Side-chain swaps in a nanobody against a Streptomyces transcriptional activator domain

A tryptophan on one of the target's helices is the most distinctive residue of this site, which also includes a nonpolar patch and several charged side chains. The target is a bacterial transcriptional activator domain-containing protein from Streptomyces, and the binder is a nanobody. All structures here are computer models, and all effects on binding are predicted from them rather than measured.

Target sequence: MRGRPFSGADLTWAAARIQEMLVRITDVAHTLATWHRTAPRPDLTAARRVVTRGLDIDDSAEILYQDWMLIENQAGNRAGVSAAYETLRTVNQRLEIGMEGETEKVFDTIMSRTAS

Starting nanobody: QVQLAETGGGLVQPGGARTLSCAASESNVILLLMGWYRQAPGKPRELVAEIALDGETNYGDSLKGRFTISRDNAANTVNLQMNNLAPEDTALYYCNAYRVSRGTVYQYWGQGTQVTVSS

Predicted structure:
């Protein structure tokens, strides 16, 4: 049986430590990806790599998809923005959870930008 | 696909020391938790020690103070230093590890290494 790694009833030391480390890994990945993207000389390849590695560990970490969309937008890659959004949609469907409002705002803001 | 390989078992005299080592087949995967369990014949498997990626440790109740766990995160290697060994420490010692990939927890076990404390 497969499922999410941390149920609400799982209070073992191992389960708690795994959950805490997932939160920390996500926070570090978000912080580092933001730094790479917003540095004086942005390194979007490094930013993308950091996000990808974070998502390989926890593909439900919605903030990292927001980072991914922002990275691709800064790279001028609108197809990449759509791919990041759709990837999250697929993951959320598999996990039976909804998209966060902030994610929708990020996506809509990026995709509504035109030469208007 | 992670495979765990234990080394360091064998025969030891009472009061002696031994270090067990366990290496994961993949050094570029992240193992959030690594540890050791043991099982003596006719007894249930029990926790010996575990260590998280950030270095936090947890020891089995009966083992506190005699055993020390450590890990090398770059190599995905975990070691168990066992001191002041007694006949009741005779068991098959199993390495285990937890990998989280795409939100799913995977647990892996080694084949075990025998530690025998002679009387």
């Amino acid at each position: 049986m497969r499922g999410r790694p941390f149920s609400g009833a799982d209070l073992t030391w191992a389960a708690a430590r795994i959950q805490e480390m997932l939160v920390r890994i996500t926070d570090v990945a978000h912080t580092l990806a933001t730094w790479h993207r917003t540095a004086p000389r942005p390194d979007l390849t490094a930013a993308r790599r950091v996000v990808t590695r974070g998502l390989d560990i926890d593909d439900s970490a919605e903030i990292l998809y927001q980072d991914w969309m922002l990275i691709e937008n800064q790279a001028g890659n609108r197809a990449g923005v759509s791919a990041a959004y759709e990837t999250l949609r697929t993951v959320n469907q598999r996990l039976e959870i909804g998209m966060e409002g902030e994610t929708e705002k990020v996506f809509d803001t990026i995709m509504s930008r035109t030469a208007s | 696909q992670v495979q765990l390989a234990e080394t360091g078992g064998g025969l030891v005299q009472p009061g002696g020391a031994r270090t067990l080592s366990c290496a994961a087949s993949e050094s570029n995967v992240i193992l959030l938790l690594m540890g050791w369990y043991r099982q003596a014949p006719g007894k249930p498997r029990e926790l010996v020690a575990e260590i998280a990626l950030d270095g936090e440790t947890n020891y089995g109740d009966s083992l506190k103070g005699r055993f020390t766990i450590s890990r090398d995160n770059a190599a995905n290697t975990v070691n168990l230093q066992m001191n002041n060994l007694a006949p009741e420490d005779t068991a098959l010692y199993y390495c285990n590890a937890y990998r989280v990939s795409r939100g799913t927890v995977y647990q892996y076990w080694g084949q075990g290494t025998q530690v025998t404390v002679s009387s």

Numbering is sequential along each chain and follows no antibody scheme. Every swap is made in the binder, and each mutant is built on and compared with the incumbent, the best design so far.

Mutant 1. The affinity of the L33I, V100I, R102W variant is estimated to be higher than that of the starting design. In CDR3, R102 forms a salt bridge with target D59 but lies near the like charge of target R94. W102 instead rests against target T90, V91 and R94, with a backbone hydrogen bond to D59. Binder G103 moves its own hydrogen bond from target I57 to D59, and I100 meets target D58 where valine met L22 and I57. In CDR1, I33 keeps target W13 and A14 and adds I18. Replacing repulsion with aromatic packing plausibly helps, although no swap is isolated. All three are carried forward.

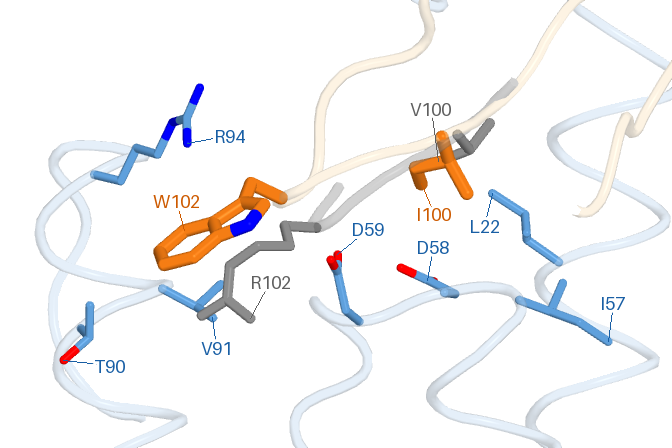
R102W and V100I near target I57, D59, V91 and R94, with the old binder laid onto the new pose, old side chains gray, new ones orange and target residues blue. Only one of the repeated predictions is pictured each time, with dashes for its possible hydrogen bonds; the discussion ignores those that don't recur across predictions.

Mutant 2. Relative to the incumbent, T57F with T104L leaves the predicted association about the same. Binder position 57, in CDR2, only grazes target W13 with either side chain. In CDR3, L104 touches target L95 where threonine touched P5, apparently an even exchange. Neither swap is kept.

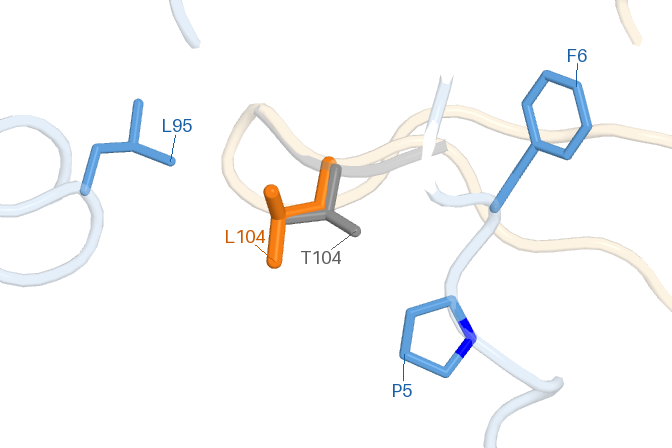
T104L with target P5, F6 and L95.

Mutant 3. With Y106R in place, predicted binding rises. Y106, in CDR3, lies along target G3, R4 and P5, whereas arginine finds no lasting partner. Neighboring binder residues also release the target's N-terminal segment, losing backbone hydrogen bonds to R4 and F6. Meanwhile binder L32 gains target M21, and I100 regains L22. The binder may sit better on the helical patch without that segment, but the contacts do not settle the cause. This mutant becomes the incumbent.

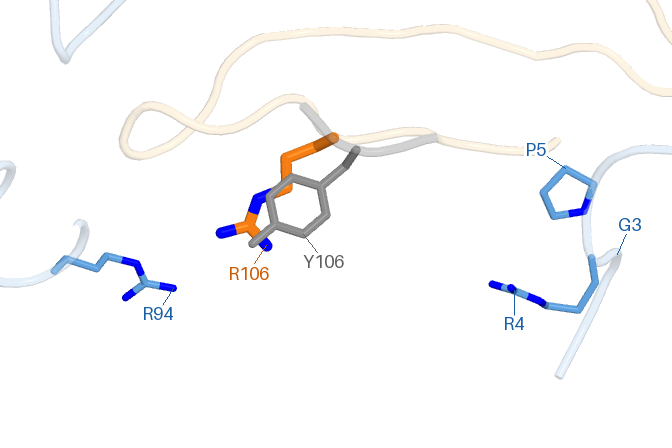
Y106R with target G3, R4, P5 and R94.

Mutant 4. The D54F, R106G variant shows much poorer predicted binding. D54, in CDR2, forms salt bridges with target R17 and R24. Phenylalanine lies against M21, R24 and I25 but cannot balance either charge, and binder L32 and W102 lose target M21 and T90, respectively. Position 106 has no stable contact before or after. The lost salt bridges are the likelier cause, though glycine may also loosen CDR3. The incumbent stands.

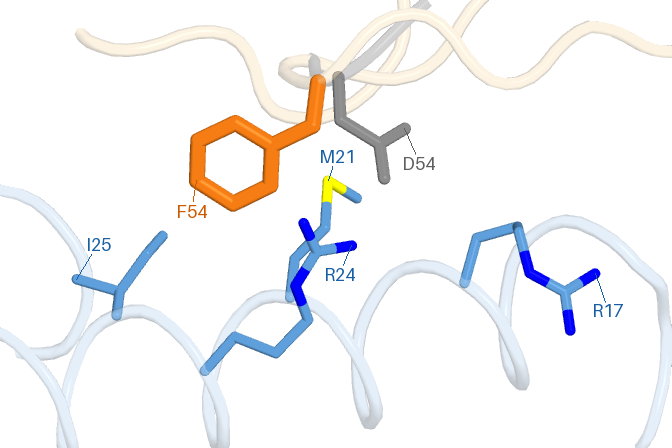
D54F with target R17, M21, R24 and I25.

Mutant 5. The W102D variant's affinity is estimated to be lower than the incumbent's. Aspartate keeps the backbone hydrogen bond to target D59 and forms a salt bridge with R94. However, it gives up the ring's packing against T90, V91 and R94 and brings a negative charge close to D59. With opposite target charges side by side, this spot appears to suit a large neutral residue better than a charged one. W102 stays.

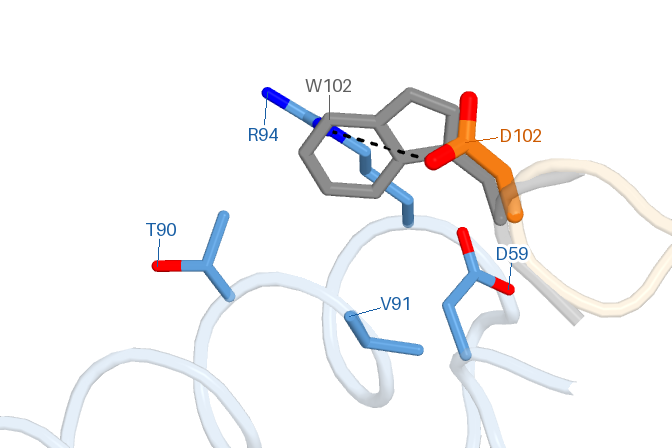
W102D with target D59, T90, V91 and R94.

Mutant 6. Relative to the incumbent, I30A with R106S greatly weakens the predicted association. The mutant cannot be docked reliably, so its contacts are unknown. I30, in CDR1, touches target I57, which alanine may be too short to reach. R106 has no stable contact to lose, but an indirect role cannot be excluded. Both swaps are dropped.

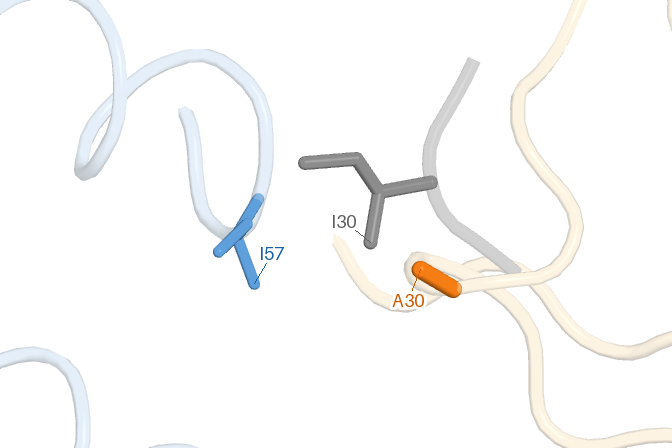
I30A near target I57, with the variant laid onto the earlier design's pose.

Mutant 7. With E56L, T57V and T104V in place, predicted binding stays about level. In CDR2, L56 keeps the glutamate's contact with target R17 and adds W13. The valines, like the threonines they replace, only skim target W13 and L95. Extra nonpolar surface seems to offer little at these edges, and the incumbent is retained.

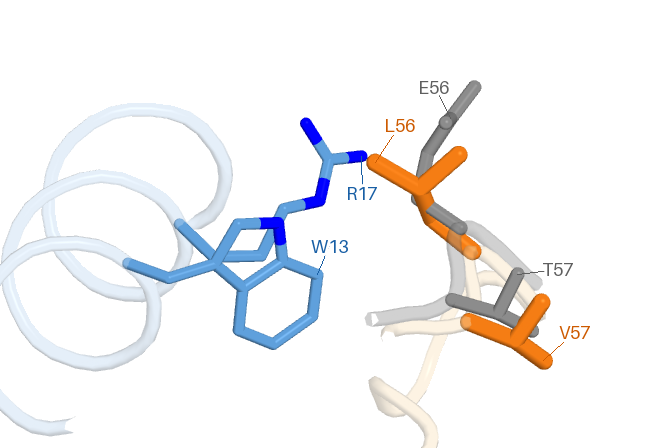
E56L and T57V with target W13 and R17.

Mutant 8. The T57F variant shows essentially unchanged predicted binding. Even the large ring remains at the fringe of target W13, and a new contact between binder A52 and target R17 brings no evident benefit. The swap is not kept.

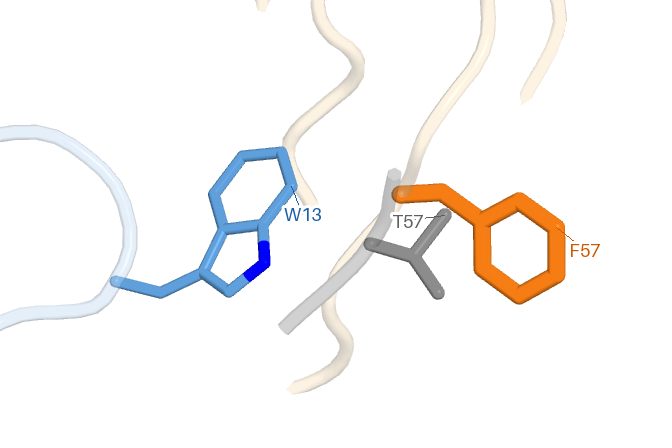
T57F with target W13.

Mutant 9. The affinity of the I30T, Y98L variant is estimated to be higher than the incumbent's. T30 preserves the contact with target I57 using a smaller, more polar side chain. In CDR3, L98 keeps target I18 but gives up the tyrosine's contact with A14, while binder L53 gains target M21. A less bulky residue at 98 may let the binder settle closer to the helix, but the two effects cannot be separated. Both swaps enter the incumbent.

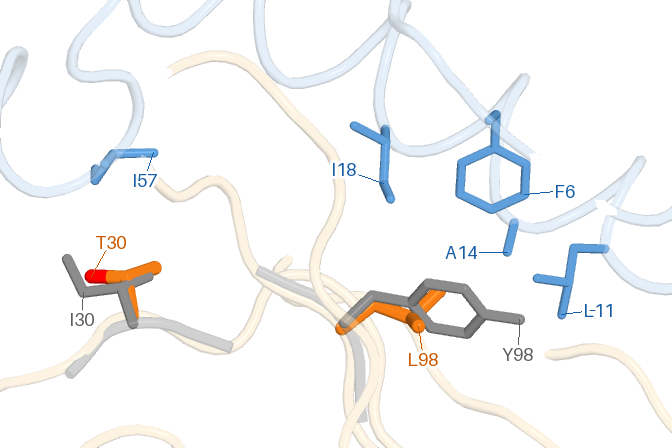
Y98L and I30T with target F6, L11, A14, I18 and I57.

Mutant 10. Relative to the incumbent, L32I sharply weakens the predicted association, and the model finds no dependable binding arrangement. L32, in CDR1, sits among target I18, M21 and L22, in the middle of the nonpolar patch. Isoleucine is the same size but branches closer to the backbone, which suggests that shape matters here as well as hydrophobicity. Leucine stays.

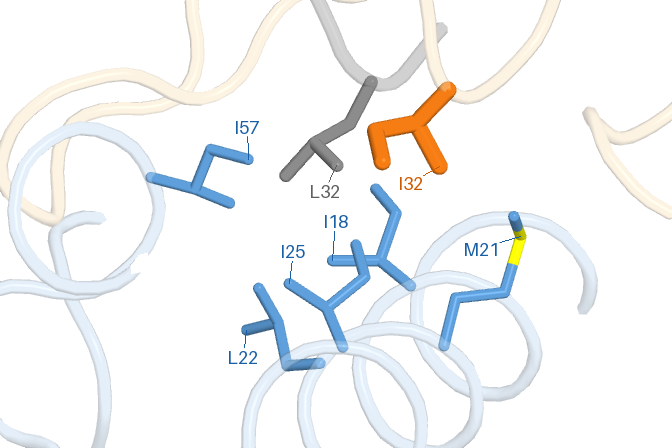
L32I with target I18, M21, L22, I25 and I57.

Mutant 11. With L53R and T57F in place, predicted binding falls steeply, and the binder's placement becomes uncertain. L53, in CDR2, lies against target M21, whereas binder T57 hardly reaches W13. Because T57F alone is neutral on an earlier incumbent, suspicion falls on the arginine, though this pair does not isolate it. Neither swap is kept.

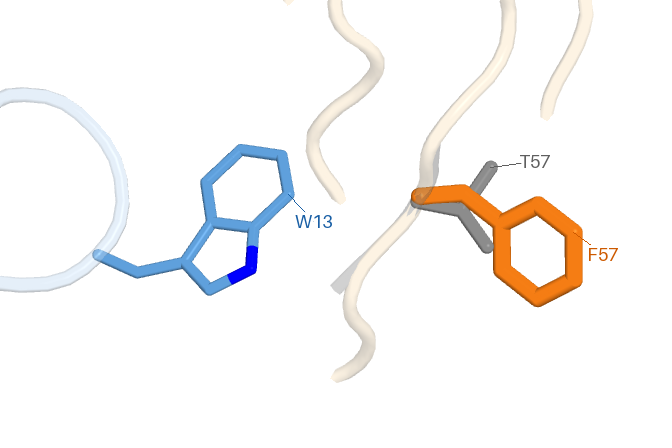
T57F near target W13, with the variant laid onto the earlier design's pose.

Mutant 12. The T57N variant shows far poorer predicted binding, with no trustworthy model of the complex. The threonine's marginal contact with target W13 does not explain this. Asparagine favors β-strand structure less than threonine, valine or phenylalanine does, so an effect on the binder's own backbone is possible. T57 is retained.

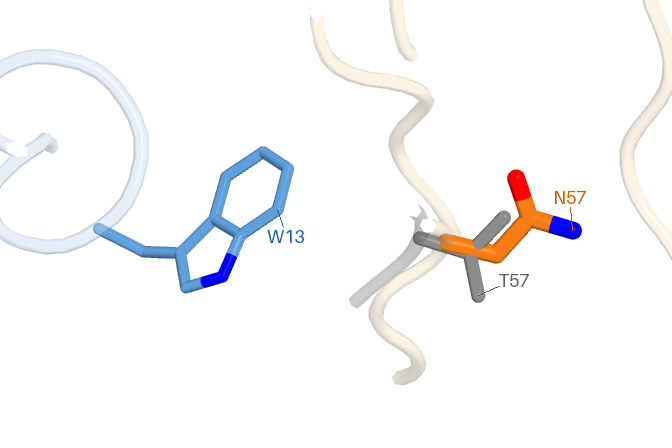
T57N near target W13, with the variant laid onto the earlier design's pose.

Mutant 13. The affinity of the D54Y, T57V, W102D variant is estimated to be far below the incumbent's, and its position on the target is unresolved. It removes both the acid paired with target R17 and R24 and the ring resting on T90, V91 and R94. Either loss could contribute, in line with mutants 4 and 5, while T57V is tolerated in mutant 7. The incumbent stands.

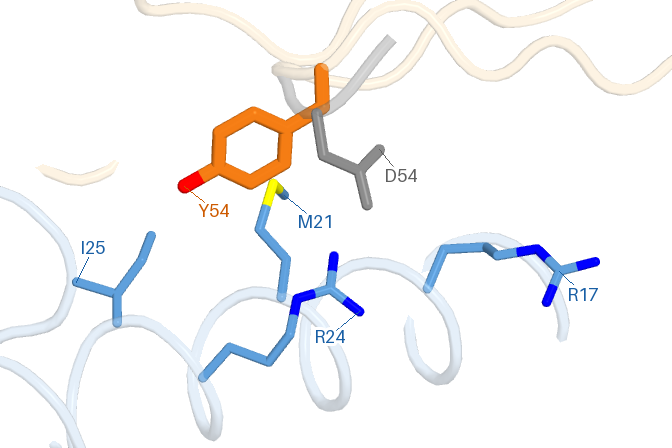
D54Y with target R17, M21, R24 and I25.

Mutant 14. Relative to the incumbent, E56Y, W102S and Q107L together weaken the predicted association severely, leaving no reliable complex. In the incumbent, E56 touches target R17, and Q107, in CDR3, only brushes target L11. Serine is too small to reproduce the packing of W102, making it the leading suspect, although the other swaps may share the blame. None is carried forward.

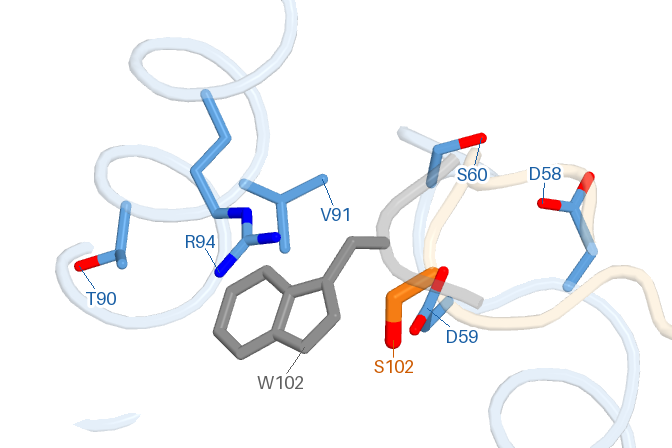
W102S near target D59, T90, V91 and R94, with the variant laid onto the earlier design's pose.

Mutant 15. With L53R alone in place, predicted binding falls steeply, and the binder again cannot be placed with confidence. This swap is therefore sufficient to account for mutant 11. It replaces a nonpolar partner of target M21 with a positive charge, next to the binder aspartate that engages R17 and R24. Lost packing and repulsion are both plausible causes. L53 stays.

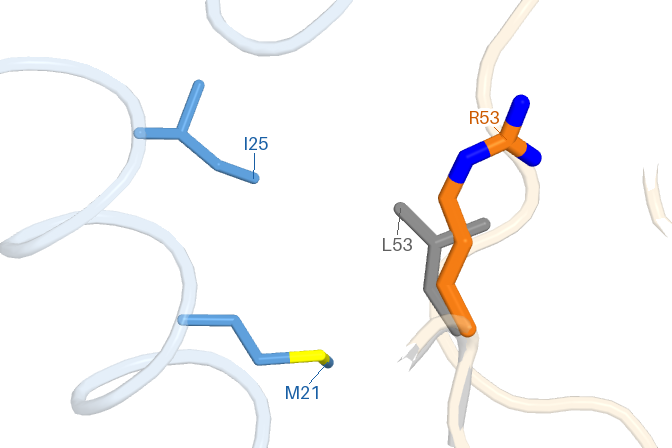
L53R near target M21 and I25, with the variant laid onto the earlier design's pose.

Mutant 16. The L98I variant shows much poorer predicted binding. Isoleucine still meets target I18 and adds F6, but binder L53 loses target M21 and binder V105 loses I18. Branching near the backbone may shift the binder enough to loosen these other contacts. The swap is rejected.

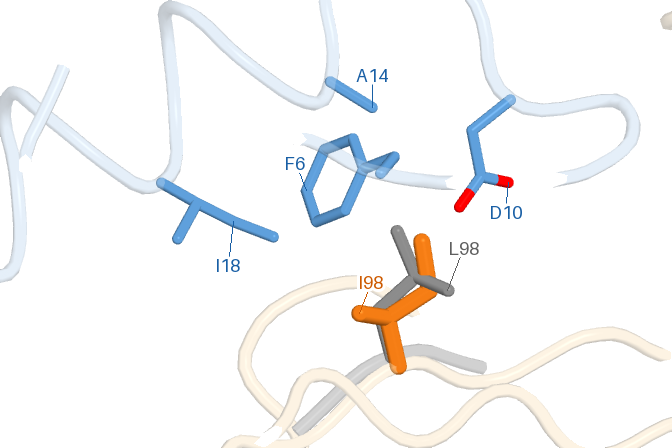
L98I with target F6, D10, A14 and I18.

The best design overall is mutant 9, which carries I30T, L33I, Y98L, V100I, R102W and Y106R. It is predicted to bind far better than the starting nanobody, and its interface is modelled with confidence.

Final nanobody: QVQLAETGGGLVQPGGARTLSCAASESNVTLLIMGWYRQAPGKPRELVAEIALDGETNYGDSLKGRFTISRDNAANTVNLQMNNLAPEDTALYYCNALRISWGTVRQYWGQGTQVTVSS

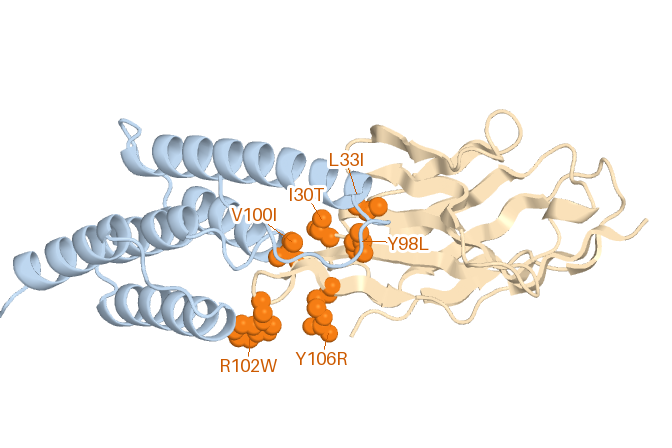
The final complex, with the target pale blue, the binder pale orange and the side chains that differ from the start as orange spheres.

The predictions favor a binder that covers target W13, A14, I18, M21 and L22 with closely fitted aliphatic side chains. Leucine is preferred to isoleucine at binder positions 32 and 98, and to arginine at 53. Binder I33, I100 and V105 complete this surface, and T30 suffices against target I57.

Beside that patch, the models favor a large neutral ring at binder 102, against target T90, V91 and R94, with the CDR3 backbone hydrogen-bonded to D59. They also appear to favor an acid at binder 54, facing target R17 and R24, although that position is never changed alone. Arginine is preferred to tyrosine at 106 despite making no lasting contact. Added hydrophobicity at binder 56, 57 and 104 brings no predicted gain. The changes to avoid are asparagine at 57, positive charge at 53, isoleucine at 32 or 98, and a small or charged residue at 102.